The target was an ABM domain-containing protein from Alphaproteobacteria.

Target sequence: MYARIAEFQSTSKVNCDMIIAFFQNVMIPRNIKNGQLSCEVYRVSETTGFVISSFKNKADATKVMKIMADELNEVKGNTKIKLIEGERIFRIDQ

Starting nanobody, numbered sequentially along the chain: QVQLQESGGGLVQAGGSLRLSCAASGRTSSISAYGWFRQAPGKEREFVAAIDRRGGFTNYADSVKGRFTISRDNAKNTVYLQMNSLKPEDTAVYYCAAAGVNRGLDIFSYWGQGTQVTVSS

Predicted structure:
């Protein structure tokens, strides 16, 4: 099991609402179709939140990121992203 | 760096049809997805439909499924919303939107100016 956490910060509530809608309705469903296992989106404030993505392994996480990389360009962003990711070393349930 | 211009709004009777257009210009090859959103008076802007840049993935709000179709013409850099079986509840300003990811992994998004759709009973 492999996880990627993305913190996002938008320049306005309107941009944040739009990006969450694109996550929910386009980007996340496309990623799941391409091998992502699950995705949870958390809202922290009107302009900030974070995304928790899970994958079977690092290779699947890399595959999904590579699909995004084919679309990258120099257009100025209005939502900043910070990423961390890693392998699950244990899980404990109640 | 990306400009979006909607057209095709207007007044239509309930049960009628209308086709909205969104012309994209500027750095359009960078866009990952296009969408349509709408805002009725006194309400927040809500999702209507979206399409990925290759056209292979589409999604719709539950309230418009089976009635609205989003499509894209790559040659014209234009996104369409075909709206059939229109209801008074569909009355809103409709906004075209575009989103993508830059090389710094930041997200960009753009709105159009909006086009009014009014559905009379």
């Amino acid at each position: 099991m492999y996880a990627r956490i993305a913190e996002f910060q938008s320049t306005s509530k309107v941009n944040c609402d739009m990006i969450i809608a694109f996550f929910q309705n386009v980007m996340i469903p496309r990623n799941i179709k391409n091998g992502q296992l699950s995705c949870e989106v958390y809202r922290v404030s009107e302009t900030t939140g974070f995304v928790i993505s899970s994958f079977k392994n690092k290779a699947d996480a890399t595959k999904v990121m590579k699909i995004m990389a084919d679309e990258l360009n120099e257009v100025k962003g209005n939502t900043k992203i910070k990423l961390i990711e890693g392998e699950r070393i244990f899980r404990i349930d109640q | 760096q990306v400009q979006l211009q909607e057209s095709g709004g207007g007044l239509v009777q309930a049960g009628g049809s209308l086709r909205l257009s969104c012309a994209a210009s500027g750095r359009t090859s960078s866009i990952s997805a296009y969408g349509w959103f709408r805002q009725a008076p006194g309400k927040e802007r809500e999702f209507v439909a979206a399409i990925d840049r290759r056209g292979g993935f589409t999604n719709y709000a539950d309230s418009v499924k089976g009635r609205f179709t989003i499509s894209r013409d790559n040659a014209k850099n234009t996104v369409y919303l075909q709206m059939n079986s229109l209801k008074p509840e569909d009355t809103a300003v409709y906004y075209c939107a575009a989103a993508g990811v830059n090389r710094g992994l930041d997200i960009f998004s753009y709105w159009g100016q909006g086009t009014q759709v009014t559905v009379s009973s």

Every structure and binding outcome described here was computed, and none was measured.

Round 1 made S32->E in CDR1 of the starting design, along with Y34->W. The pair likely left complex formation unaffected. Binder S32 had hydrogen-bonded to target E71, whereas the glutamate formed a salt bridge with target R30, hydrogen-bonded to the A69 backbone and packed against M27 and M68. Binder residue 34 only grazed target F22 with either ring. The added contacts brought no clear gain, and the starting design remained the template, the best design so far and the base for the next edits.

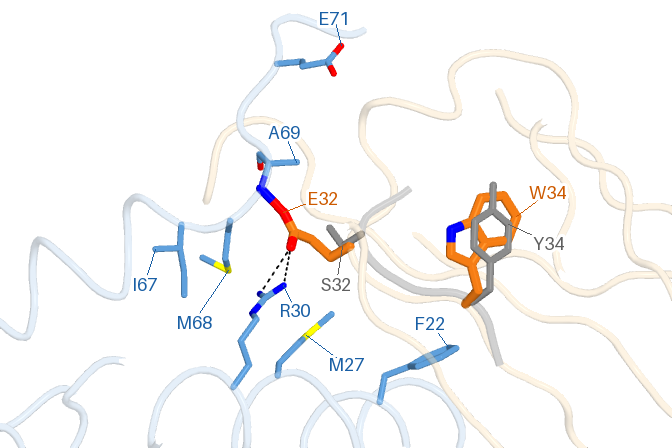
S32->E and Y34->W near target F22, M27, R30, M68 and E71, with old side chains in gray, new ones in orange and target residues in blue. Only one of the repeated predictions is pictured each time, with dashes for its possible hydrogen bonds; a bond that most other predictions lack is treated as absent in the text.

Round 2 combined G56->A and N59->G in CDR2. The substitutions were predicted to reduce affinity sharply. Binder G56 had made no steady contact, but N59 had packed against target N25 and hydrogen-bonded to it, including to its backbone. The variant could not be placed reliably on the target. Losing the asparagine's amide was a plausible cause, although replacing G56 might also have strained the loop. Both edits were discarded.

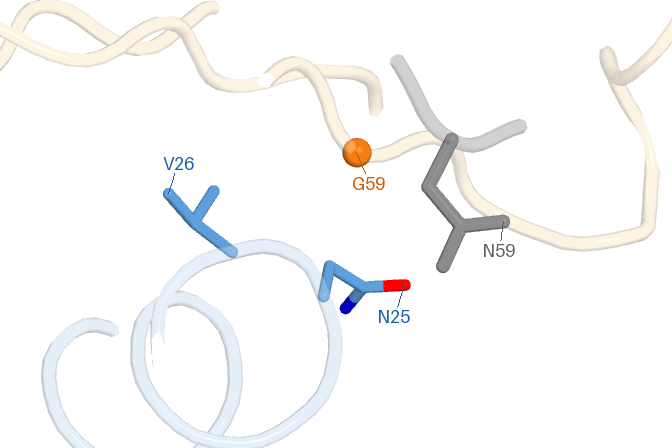
N59->G beside target N25 and V26.

Round 3 paired G56->D in CDR2 with S109->M in CDR3. All told, the variant was predicted to bind about as well as the template. The backbone of binder D56 gained a hydrogen bond to target K33. Binder M109 gave up the serine's hydrogen bonds to target N78 and extended its packing from M18 to I19 and F22, perhaps an even trade of polar for nonpolar contact. Neither edit was kept, but position 56 evidently did not require glycine, which pointed suspicion for round 2 toward N59->G.

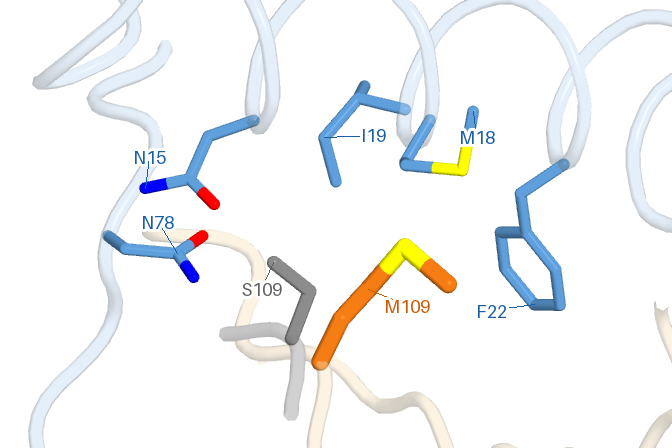
S109->M among target N15, M18, I19, F22 and N78.

Round 4 introduced A99->F and D106->Y in CDR3. In the predictions, the pair appeared neutral. Binder F99 lay against target F22, as the alanine had, and Y106 added target G77 to the existing contact with K80. Meanwhile binder A33 and F37 lost their packing on target F22, so the large ring at 99 may have displaced about as much contact as it supplied. The template was unchanged.

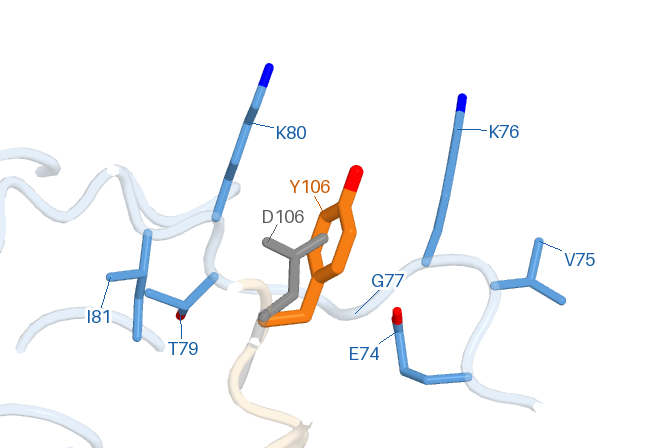
D106->Y along the target segment from E74 to G77 and residues T79, K80 and I81.

Round 5 tried R54->H in CDR2 and I107->H in CDR3. Together they likely made little difference to complex formation. Binder R54 had formed a salt bridge with target E71 while sitting near the like-charged R30, and the histidine shed both the attraction and the repulsion. Binder H107 retained the isoleucine's backbone hydrogen bonds to target N78 and T79 and its packing on I19, F23 and I81, with M27 replacing T79 as a packing partner. The preserved backbone pairing may explain the tolerance. Neither edit went forward.

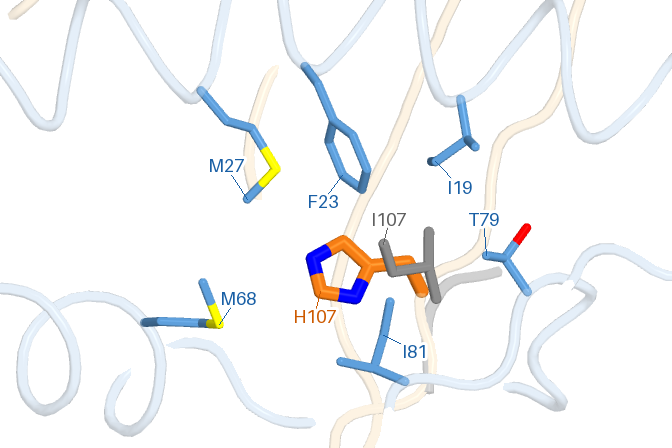
I107->H among target I19, F23, M27, M68, T79 and I81.

Round 6 made the single CDR2 edit D52->F. The substitution cut predicted affinity severely. Binder D52 had been only in marginal contact with target V26 and R30, and the variant yielded no dependable pose to inspect. A bulky ring may not have fitted there, or the acid may have helped balance the positive charge of target R30. The aspartate stayed.

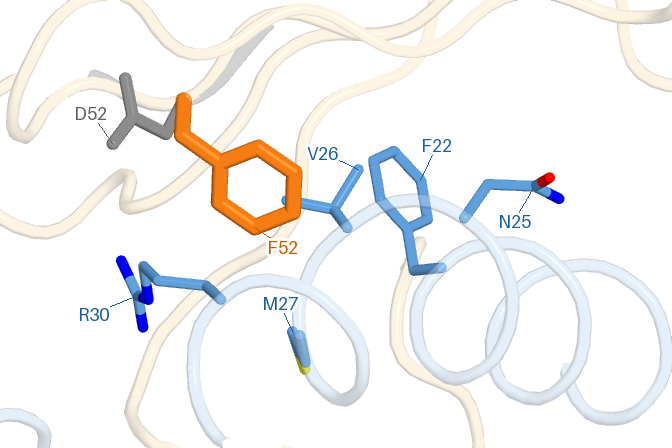
D52->F near target F22, N25, V26, M27 and R30, with the variant overlaid on the earlier design's pose.

Round 7 made I107->F in CDR3. Overall, the variant was predicted to bind more strongly. Binder F107 kept the backbone hydrogen bonds to target N78 and T79 and packed on I19, F22 and T79, where isoleucine had touched I19, F23, T79 and I81. Nearby, binder L105 gained a backbone hydrogen bond with target I81. Phenylalanine probably suited this nonpolar site between helix and strand better than the smaller isoleucine or the more polar histidine. This variant became the template.

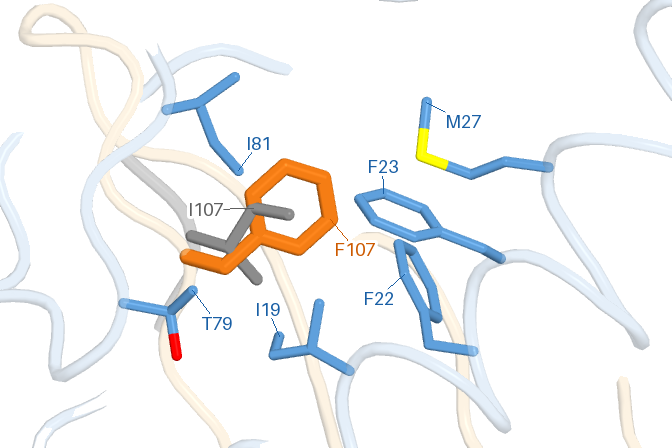
I107->F among target I19, F22, F23, M27, T79 and I81.

Round 8 combined A99->L and D106->W in CDR3. According to the predictions, the pair boosted binding. Binder L99 reached target I19 as well as F22. Binder W106 gave up the salt bridge that the aspartate made with target K80 in this template, but lay along the whole stretch from K76 to K80. The pose shifted, with binder F37 regaining target F22 and binder S30 leaving target N73 and V75. A flexible leucine and a broad indole may have fitted better than the rings of round 4, though the template also differed and neither edit was tested alone. Both were carried forward.

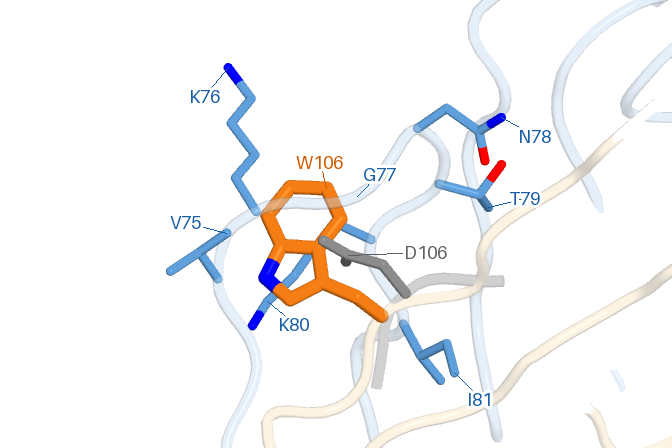
D106->W along the target segment from V75 to I81.

Round 9 paired R27->S in CDR1 with S109->G in CDR3. These edits likely disfavored complex formation strongly. Binder R27 had only brushed target L72 and N73, and serine made no steady contact. Binder G109 kept the backbone hydrogen bond to target N78 but lost the packing on N15 and M18. Glycine may also have loosened CDR3, consistent with binder G104 losing its hydrogen bond to target K80. The blame could not be divided, and both edits were dropped.

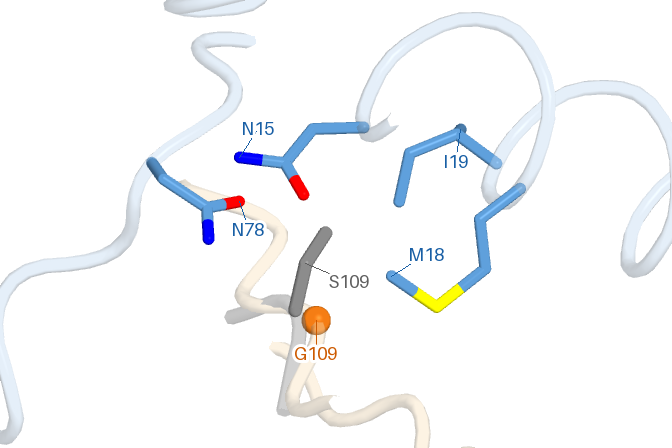
S109->G near target N15, M18, I19 and N78.

Round 10 made A33->K in CDR1. The substitution greatly reduced predicted affinity. Binder A33 had rested on target F22, whereas the lysine reached V26 and M27 and brought its positive charge close to target R30. Repulsion, plus the cost of placing a charge on a nonpolar patch, was the probable explanation. The template stood.

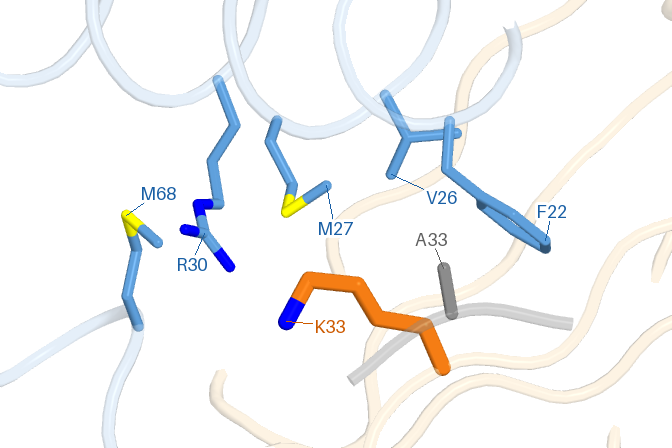
A33->K near target F22, V26, M27, R30 and M68.

Round 11 made A98->L in CDR3. On balance, the variant was predicted to bind more weakly. Binder A98 had scarcely touched target M18 and F22, and leucine merely skimmed F22. In the framework, binder F37 lost target M18 and binder E44 lost its salt bridge with target K13. The extra bulk may have disturbed the base of the loop without adding useful surface. It was not kept.

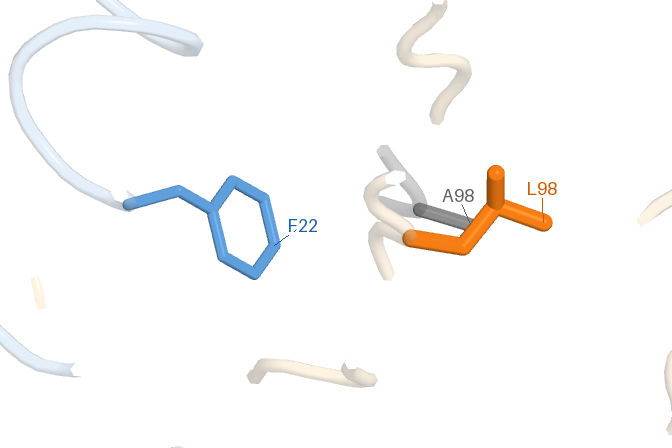
A98->L near target F22.

Round 12 introduced L105->D and F108->Y in CDR3. In the models, the pair appeared to compromise binding heavily. Binder D105 preserved the backbone hydrogen bond and packing with target I81 but lost the leucine's contact with L83. Binder Y108 gained a hydrogen bond to target N73 and stayed on V75 and G77 while leaving K76. An acid against the nonpolar strand residues seemed the likelier liability, although it was not isolated. Both edits were discarded.

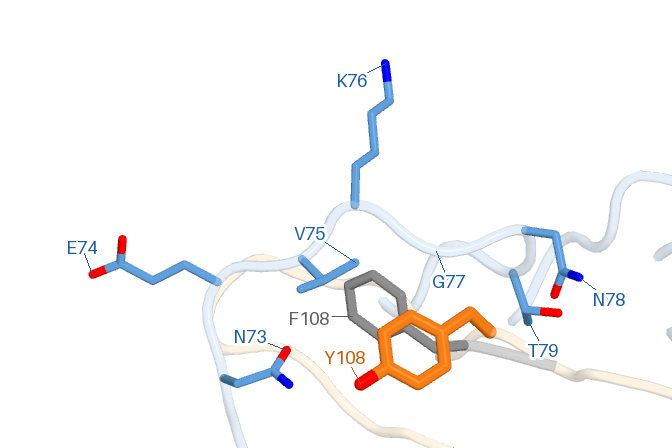
F108->Y along the target segment from N73 to T79.

Round 13 made F108->K in CDR3. The edit likely left complex formation much as it was. Binder F108 had covered target V75, K76 and G77, while lysine touched only G77. That ring was apparently dispensable, which added indirect support for L105->D as the trouble in round 12. With no gain, the template kept F108.

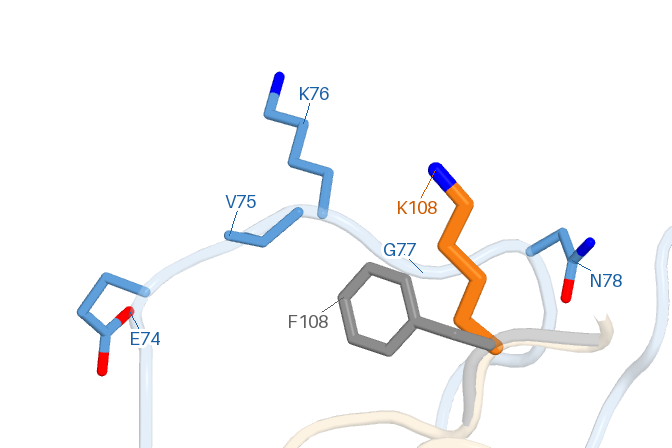
F108->K beside the target segment from E74 to N78.

Round 14 made I51->Q in CDR2. The substitution was neutral with respect to predicted affinity. Both side chains made only glancing contact with target V26, so this binder position probably contributed little directly. The edit was not adopted.

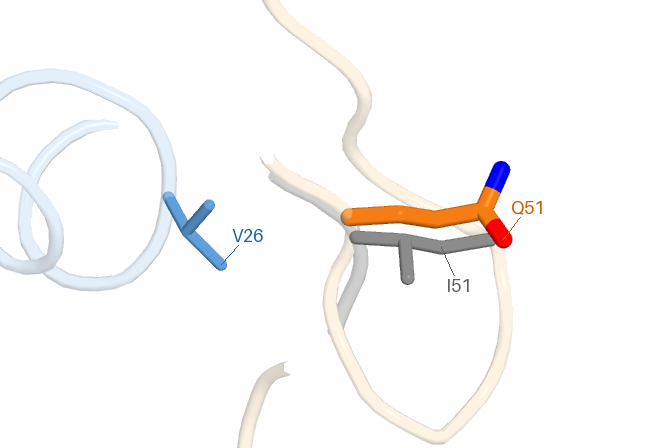
I51->Q near target V26.

Round 15 combined A33->I in CDR1 with R53->S in CDR2. Taken together, the edits gave stronger predicted binding. Binder I33 kept target F22 and added V26 and M27, the residues lysine had reached in round 10, but without bringing a charge toward R30. Binder R53 had been just within reach of target I67 and D70, and serine made no steady contact. Binder F47 also gained target F22, and binder L99 gained target M18. Fuller nonpolar packing was a reasonable explanation, though removing the arginine could have helped too. Both edits entered the template.

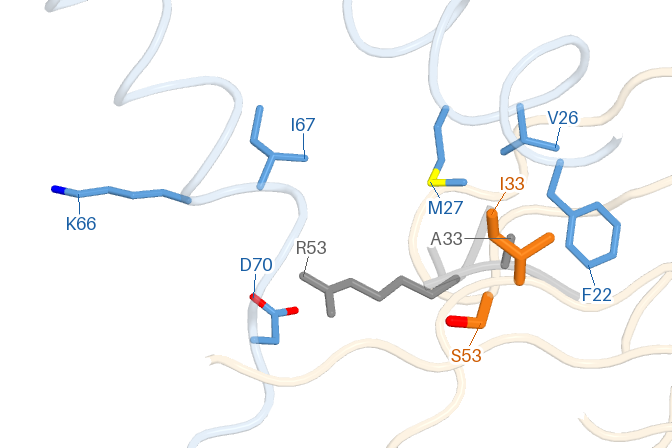
A33->I and R53->S near target F22, V26, M27, K66, I67 and D70.

Round 16 made I31->T in CDR1. As modelled, the edit appeared to weaken binding. Binder I31 had no steady target contact, and threonine only grazed the target loop from D70 to N73. Farther away, binder F47 lost target A21 and F22, and binder E44 lost its salt bridge with target K13. The local contacts did not explain the decline, though isoleucine may have supported the shape of CDR1. It was retained.

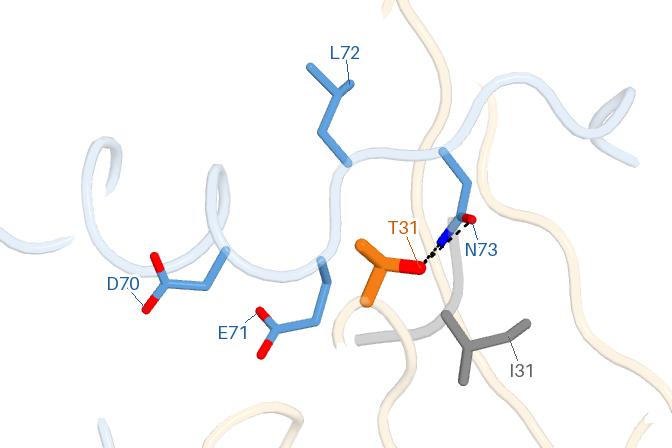
I31->T near target D70, E71, L72 and N73, with the old binder overlaid on the new pose.

Round 17 made S109->N in CDR3. The edit likely had no real effect on complex formation. Binder N109 kept the serine's packing on target N15 and M18 and its backbone hydrogen bond to N78, adding a hydrogen bond to the N15 backbone. As with methionine in round 3, a larger side chain seemed to be accommodated without benefit, and the template kept S109.

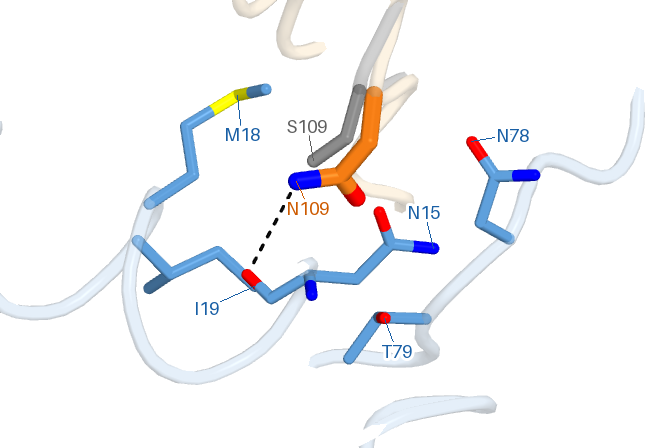
S109->N among target N15, M18, I19, N78 and T79.

The best design was therefore the round 15 variant, carrying A33->I, R53->S, A99->L, D106->W and I107->F. It had a confidently modelled interface and was predicted to bind far better than the starting nanobody.

Final sequence: QVQLQESGGGLVQAGGSLRLSCAASGRTSSISIYGWFRQAPGKEREFVAAIDSRGGFTNYADSVKGRFTISRDNAKNTVYLQMNSLKPEDTAVYYCAALGVNRGLWFFSYWGQGTQVTVSS

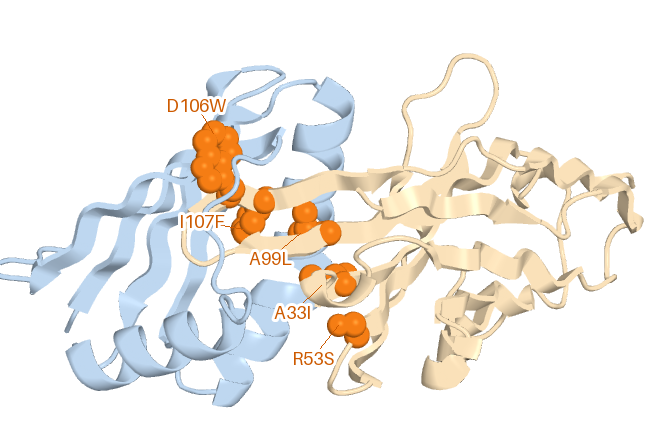
The whole final complex, with the target in pale blue, the binder in pale orange and the side chains that differ from the start as orange spheres.

The predictions favored a binder that covered the target's nonpolar helical surface at M18, I19, F22, F23, V26 and M27. Aliphatic side chains at binder 33 and 99 and phenylalanine at 107 served this purpose, supported by framework F37, F47 and W111. They also favored CDR3 pairing with the target strand, through backbone hydrogen bonds from binder 105 to target I81 and from binder 107 to target N78 and T79. Along that strand, the best design had leucine at 105 against target I81 and L83, and tryptophan at 106 over the K76 to K80 stretch. Polar contacts worth preserving included binder D52, which ended in a salt bridge with target R30, and probably binder N59 against target N25. Binder positions 51, 108 and 109 tolerated some variation.

The predictions argued against a positive charge at binder 33, added bulk at 52 or 98, and threonine in place of I31. Less certainly, because each came with a second edit, they disfavored an acid at 105 and glycine at 59 or 109. Extra hydrogen bonds did little on their own, and every predicted gain included a larger hydrophobic side chain at a position already touching the target.